The target was an archaeal MPN domain-containing protein: MSWKIKKNVLDSILAFSKSFYPNEFSALLFCDLDTHVIKDIYFLPGTYSNDHSAYLRLDLAPMSLSLVGSIHSHPTGKGKPSLADLNFFSSKDINIITYFPFCLDCYECYNSKGEKISLEIVD

The starting binder was a nanobody: QVQLVESGGGLVQAEGSLRLSCLVSGDDFPFYASGWYRQAPGKQREFVARIGAVGSTEYADSVRGRFTISKDNSKKTLYLQMGSLQPEDTAVYYCRLDADGAYWGQGTQVTVSS

Computed backbone of the complex, before any changes:
């Protein structure tokens, strides 16, 4: 099963990751489960992106999308997940690591088991 | 403290067009979902449109195909392009931001004459 990402979403998470450097950028991913397309994000402010948010504000969340993915940036090292990343990935269907210098191909994708998976860019 | 200021309301004839703007004072505007609601006299405030941080959109059935939500992150501005306006669209239109709290603008009046 292959996951897809809208080009504007990929471009945005790379740009957000770059603007947060040297700090980590973190968000959850809004995914269309029928098409397996990542279509938007939910920003996780601050340094608590590794842990659960006690509450999410979802009044303006899209009804047709599901928060089953994650993205965070690596300010050092490439897209290889840490042990903490692997624990976090286990609760998500699709996980993206963007990494410095946040070029167009400076990301890796992982399933819930921490295995690399491909990500197709769509318009 | 985030502030939202709507503009662009007014009187327009049926089948006309208006563009609403909402200027947002917070630097984090690009990262959060935002949207438009409206309230007609004697009615409850109702959802009109929403746009996610990276541009996913959803619309109320009553406006789908006639209204377009958009935003400009560099100008920190949320837009609602309203076309094919009908008298039933007459309402106060409010912008909303879902950041560290729910933030509302003061509203802008839209009146569609027959």
């Amino acid at each position: 099963m292959s996951w897809k990402i809208k080009k504007n979403v990929l471009d945005s998470i790379l740009a957000f990751s770059k603007s947060f450097y040297p700090n980590e950028f973190s968000a959850l991913l809004f995914c269309d489960l029928d098409t397996h397309v990542i279509k938007d994000i939910y920003f996780l402010p601050g340094t608590y992106s590794n842990d659960h948010s006690a509450y999410l504000r979802l009044d303006l969340a899209p009804m047709s999308l599901s928060l089953v993915g994650s993205i965070h940036s690596h300010p050092t090292g490439k897209g290889k997940p840490s042990l903490a990343d692997l624990n976090f990935f286990s609760s998500k269907d699709i996980n993206i690591i963007t990494y410095f210098p946040f070029c167009l191909d400076c990301y890796e994708c992982y399933n819930s088991k921490g295995e690399k998976i491909s990500l197709e860019i769509v318009d | 403290q985030v502030q939202l200021v709507e503009s662009g309301g007014g009187l327009v004839q049926a089948e006309g067009s208006l563009r609403l703007s909402c200027l947002v004072s917070g630097d984090d505007f690009p990262f959060y979902a935002s949207g438009w609601y409206r309230q007609a006299p004697g009615k409850q405030r109702e959802f009109v449109a929403r746009i996610g941080a990276v541009g996913s959109t959803e619309y109320a059935d009553s406006v789908r195909g006639r209204f377009t939500i958009s935003k400009d992150n560099s100008k920190k501005t949320l837009y609602l392009q309203m076309g094919s306006l009908q008298p039933e669209d007459t309402a106060v239109y409010y912008c909303r931001l879902d950041a560290d709290g729910a933030y509302w603008g003061q509203g802008t009046q839209v009146t569609v004459s027959s």

Residues are numbered sequentially along each chain, not by an antibody scheme. The site comprised a helical face bearing target Phe16 and Phe20, a strand around Asp40 to Phe43, and a loop around Asp59 to Ser64. The binder's CDR1 covered the phenylalanines, CDR2 met strand and loop, and CDR3 lay against the loop. All structures and outcomes were computed, not measured.

The first mutant was p.Gly52Glu + p.Arg96Tyr. Binder Gly52 had grazed target Asp40, while Arg96 had formed a salt bridge with target Asp59. The predicted verdict was severe impairment. No reliable pose emerged, although a lost ion pair and a new carboxylate near Asp40 were both plausible liabilities.

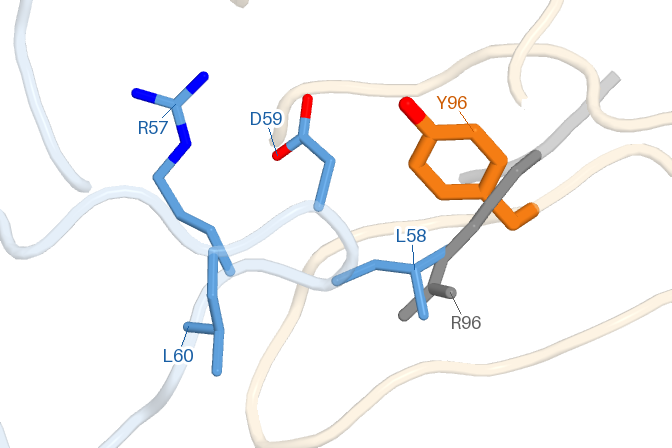
The p.Arg96Tyr mutation is shown near target Arg57 to Leu60, with the old side chain gray, the new one orange and target residues blue. The close-ups each come from a single predicted structure, whose polar contacts are dashed; only those that persist from model to model count as bonds in the text.

In p.Ser34Tyr + p.Arg96Trp, aromatics replaced that arginine and a serine that skimmed target Leu60. The modelled binder held on more loosely than the parent sequence. Binder Trp96 rested on Leu60 and Tyr34 found no steady partner, suggesting that added bulk did not compensate for the salt bridge.

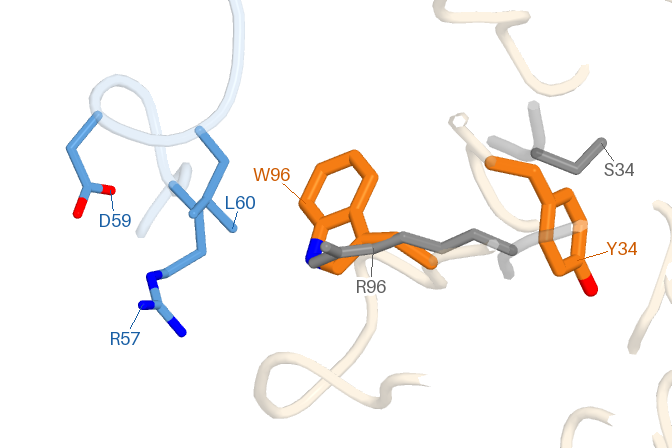
The p.Ser34Tyr + p.Arg96Trp mutations appear with target Arg57, Asp59 and Leu60.

The p.Phe31Trp + p.Leu97Trp mutant enlarged binder Phe31, which lay against target Phe16, Phe20 and Phe43, and binder Leu97, which scarcely reached target Leu60. Much looser binding was predicted. Trp31 lacked the Phe20 contact, Trp97 made no steady contact, and the binder shifted, perhaps to accommodate the larger rings.

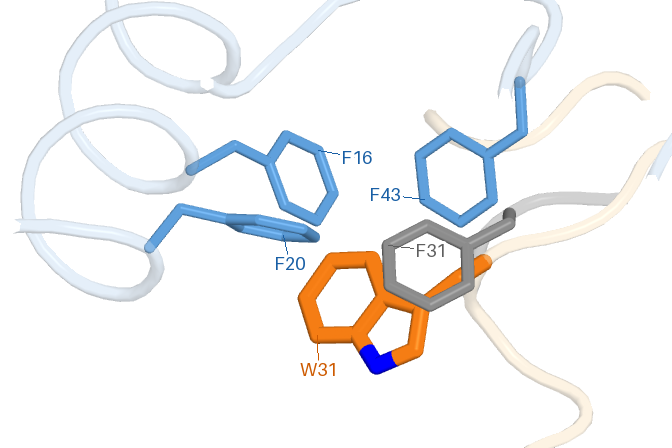
The p.Phe31Trp mutation appears with target Phe16, Phe20 and Phe43.

In CDR2, p.Glu58Asp shortened a side chain that touched target Pro62 and hydrogen-bonded to Met63 and Ser64. This mutant was expected to bind more tightly, and became the parent sequence. Binder Asp58 kept its packing and the bond to the Met63 backbone but lost those to Ser64, so the contacts did not explain the gain.

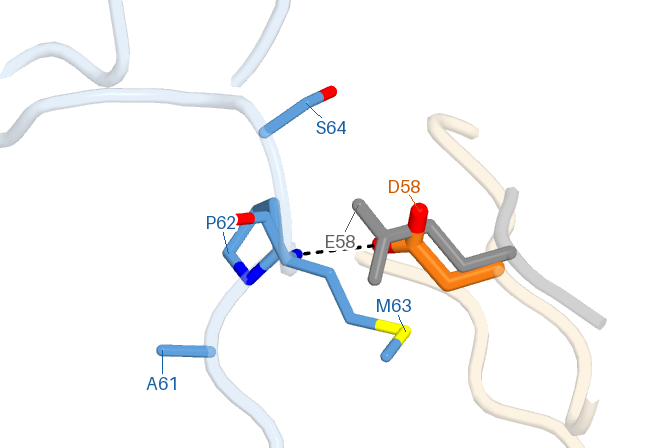
The p.Glu58Asp mutation appears with target Ala61 to Ser64.

Next, p.Arg50Met replaced an arginine that lay along target Leu60, Ala61 and Pro62 and bonded to the Leu60 backbone. The computed verdict was severe impairment. The binder could not be placed confidently, probably because methionine, although long and flexible, cannot donate hydrogen bonds from its side chain.

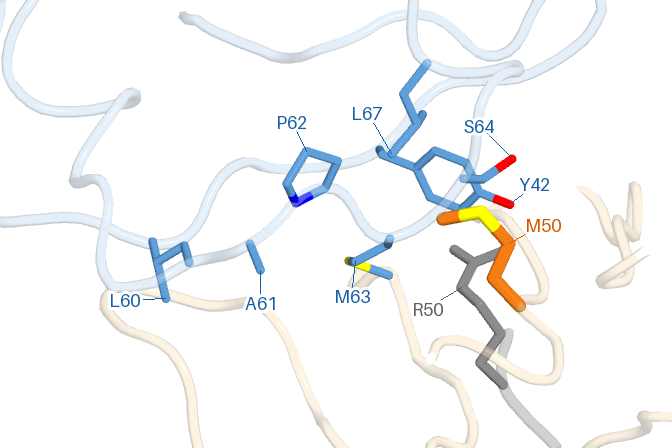
The p.Arg50Met mutation appears with target Tyr42 and Leu60 to Ser64.

The p.Asp58Ser mutation removed the carboxylate beside target Pro62 and Met63. The modelled binder held on far more loosely than the parent sequence. Its Ser58 made no lasting contact, presumably being too short, and too weak an acceptor, to hold the Met63 backbone.

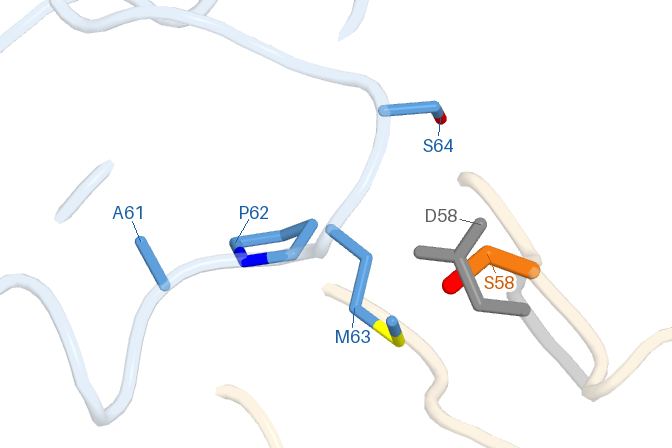
The p.Asp58Ser mutation appears with target Ala61 to Ser64.

In CDR3, p.Asp98Glu lengthened a residue that touched target Arg57 and bonded to the Leu60 backbone. Looser binding was predicted. Binder Glu98 only brushed target Tyr42 and Leu60, and binder Asp58 lost its hydrogen bond. The extra methylene may have misplaced the carboxylate.

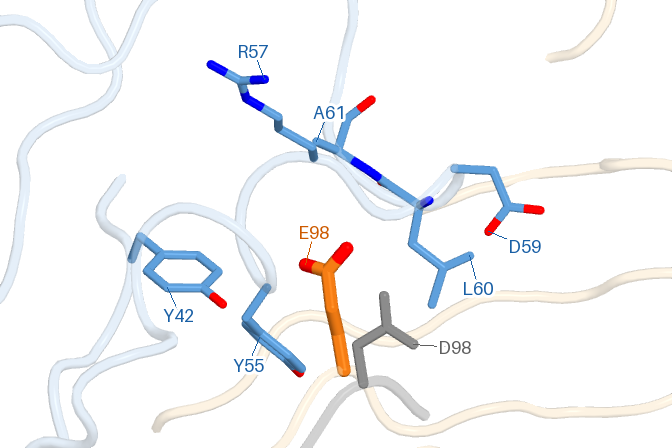
The p.Asp98Glu mutation appears with target Tyr42, Arg57 and Leu60.

The p.Gly101Val mutation altered a glycine in marginal contact with target Arg57. This mutant was expected to bind less tightly than the parent sequence. The unchanged contacts offered no explanation, although branched valine might have restricted the CDR3 backbone.

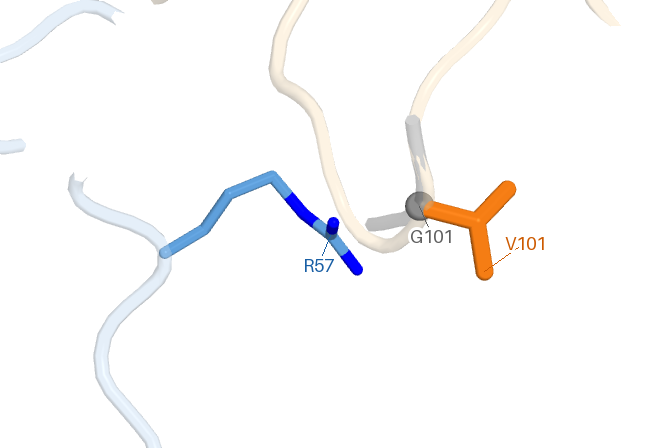
The p.Gly101Val mutation appears with target Arg57.

With p.Ser56Glu, the binder gave up a serine that bonded to target Asp40 through both backbone and side chain. The predicted verdict was impairment. Glu56 kept the backbone bond and gained a salt bridge with target Lys6, which apparently did not offset exchanging a hydroxyl for a like charge beside Asp40.

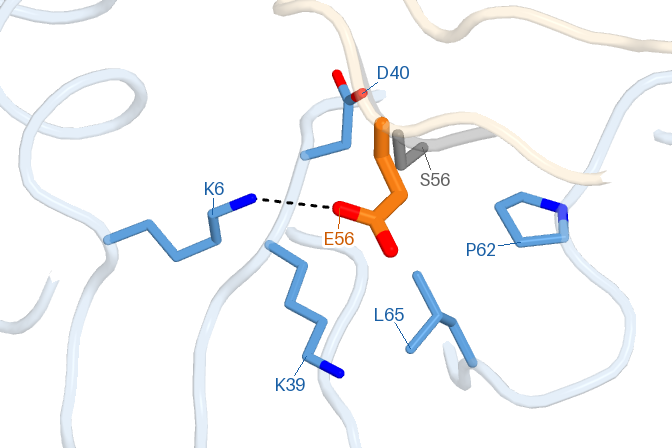
The p.Ser56Glu mutation appears with target Lys6, Lys39 and Asp40.

The p.Val54Ala + p.Asp98Ser mutant trimmed a valine touching target Asn8, Val9, Ser12 and Ile41, and the aspartate beside target Arg57 and Leu60. The modelled binder held on more tightly, and both mutations joined the parent sequence. Binder Ala54 kept its backbone bonds to target Asn8 and Asp40, Ser98 met target Tyr42 and Leu60, and binder Arg50 gained a bond to the target Ala61 backbone. Smaller side chains may have improved the seating, but their contributions could not be separated.

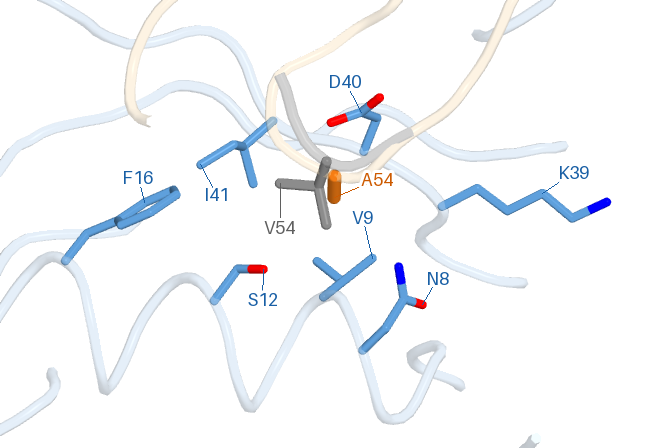
The p.Val54Ala mutation appears with target Asn8, Val9, Ser12 and Asp40.

In p.Arg50Trp + p.Gly52Tyr, rings replaced the arginine bonded to target Leu60 and Ala61 and the glycine near target Asp40. Much looser binding was predicted. Both rings found partners, including target Met63, but the arginine's hydrogen bonds and several contacts with Leu60 disappeared. The new packing seemed a poor substitute.

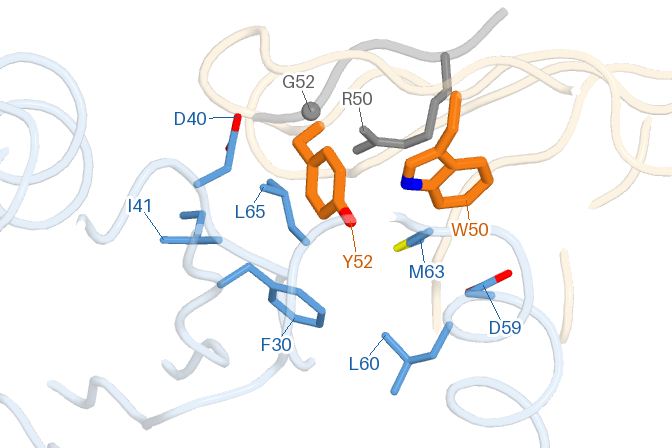
The p.Arg50Trp + p.Gly52Tyr mutations appear with target Phe30, Asp40, Asp59 and Met63.

The p.Phe31Tyr + p.Ala99Phe mutant changed the ring facing the target phenylalanines and an alanine with no steady partner. It was expected to bind more tightly, and became the parent sequence. Binder Tyr31 kept the aromatic contacts and exchanged target Ser19 for Phe25, while Phe99 reached target Tyr42, Leu44, Pro45 and Tyr48. Covering more nonpolar surface probably helped, although neither mutation was tested alone.

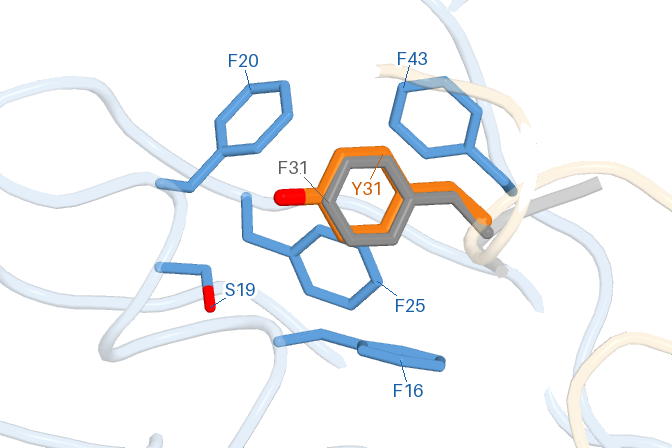
The p.Phe31Tyr mutation appears with target Phe16, Ser19, Phe20, Phe25 and Phe43.

Next, p.Arg50Leu + p.Arg96Ala removed the arginines that held the target loop's backbone and Asp59. The computed verdict was severe impairment. The binder adopted a different pose, with its Leu50 against target Tyr42 and Pro62 and its Ala96 grazing target Pro45, suggesting that the polar contacts had helped orient it.

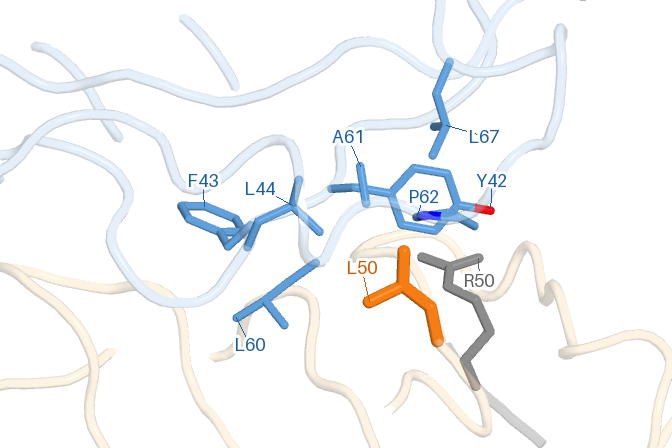
The p.Arg50Leu mutation appears with target Tyr42, Leu60, Ala61 and Pro62.

In p.Ala53Ile + p.Phe99Val, an alanine against target Phe16 and Ile41 grew, while the residue covering target Tyr42, Leu44, Pro45 and Tyr48 shrank. The modelled binder held on far more loosely than the parent sequence. Its Ile53 additionally reached target Tyr42 and Phe43, but Val99 made no steady contact. Uncovering that patch, crowding the strand, or both could have been responsible.

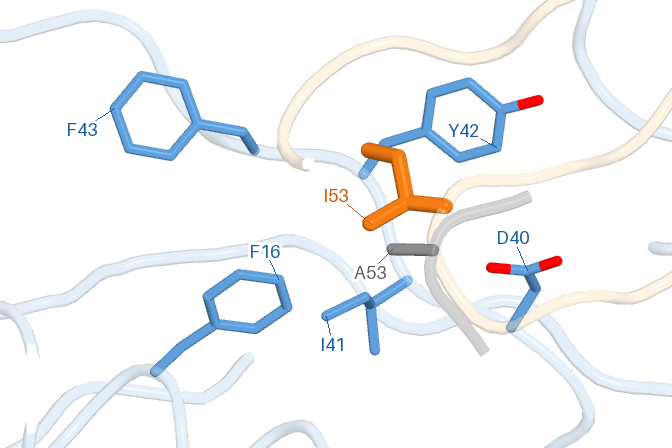
The p.Ala53Ile mutation appears with target Phe16 and Asp40 to Phe43.

The p.Tyr31Arg + p.Ser34Asn mutant replaced the tyrosine among the target phenylalanines and the serine bordering target Leu60. Much looser binding was predicted. No dependable pose was found, possibly because a charged side chain suited the nonpolar cluster poorly.

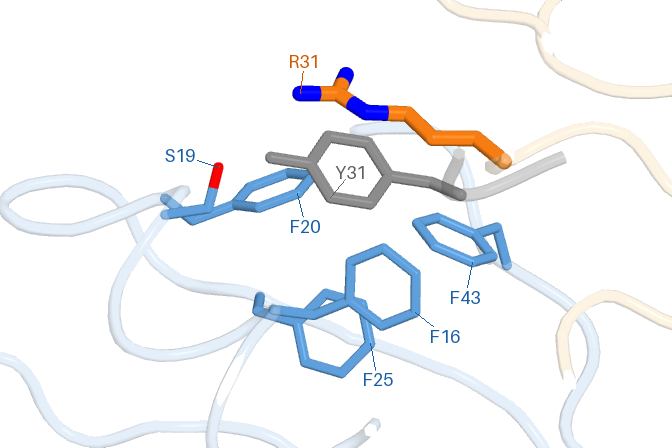
The p.Tyr31Arg mutation appears with target Phe16, Phe20, Phe25 and Phe43.

In p.Asp58Lys + p.Ser98Gly, the aspartate bonded to target Met63 and Ser64 was replaced, along with the serine against target Tyr42. This mutant was expected to bind far less tightly than the parent sequence. The pose shifted, binder Lys58 had no steady partner, and Gly98 hardly reached Tyr42. Lysine's inability to accept the aspartate's hydrogen bonds was a likely contributor.

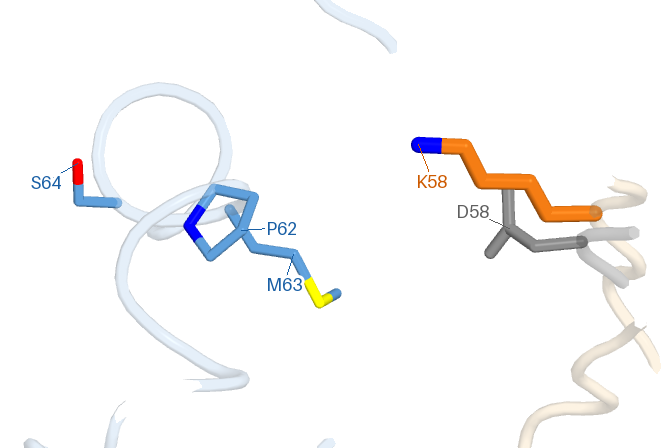
The p.Asp58Lys mutation appears with target Pro62, Met63 and Ser64.

The best design carried p.Phe31Tyr + p.Val54Ala + p.Glu58Asp + p.Asp98Ser + p.Ala99Phe. It had a confidently modelled interface and was predicted to bind far better than the starting nanobody.

Its sequence was: QVQLVESGGGLVQAEGSLRLSCLVSGDDFPYYASGWYRQAPGKQREFVARIGAAGSTDYADSVRGRFTISKDNSKKTLYLQMGSLQPEDTAVYYCRLSFDGAYWGQGTQVTVSS

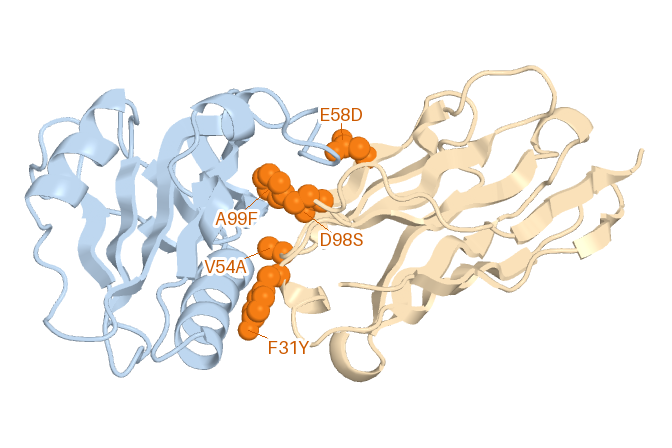
The final complex is shown with the target pale blue, the binder pale orange and side chains differing from the start as orange spheres.

Overall, the predictions favored precise polar contacts with the target loop. Binder Arg50 donated hydrogen bonds to its backbone, and at binder position 58 aspartate was preferred to both glutamate and serine. Binder Arg96 paired with target Asp59, although it was only ever replaced alongside another residue. Around target Asp40, the favored CDR2 used backbone bonds from small residues at positions 53 to 56, together with the Ser56 hydroxyl.

On the nonpolar surfaces, paired mutations pointed to binder Tyr31 for the phenylalanine cluster and Phe99 for the patch around target Tyr42, with small residues at binder positions 54 and 98. The predictions disfavored glutamate at 56 or 98, valine at 101, combinations placing bulk at 52 or tryptophan or arginine at 31, and every mutant that traded either interface arginine for a hydrophobic side chain.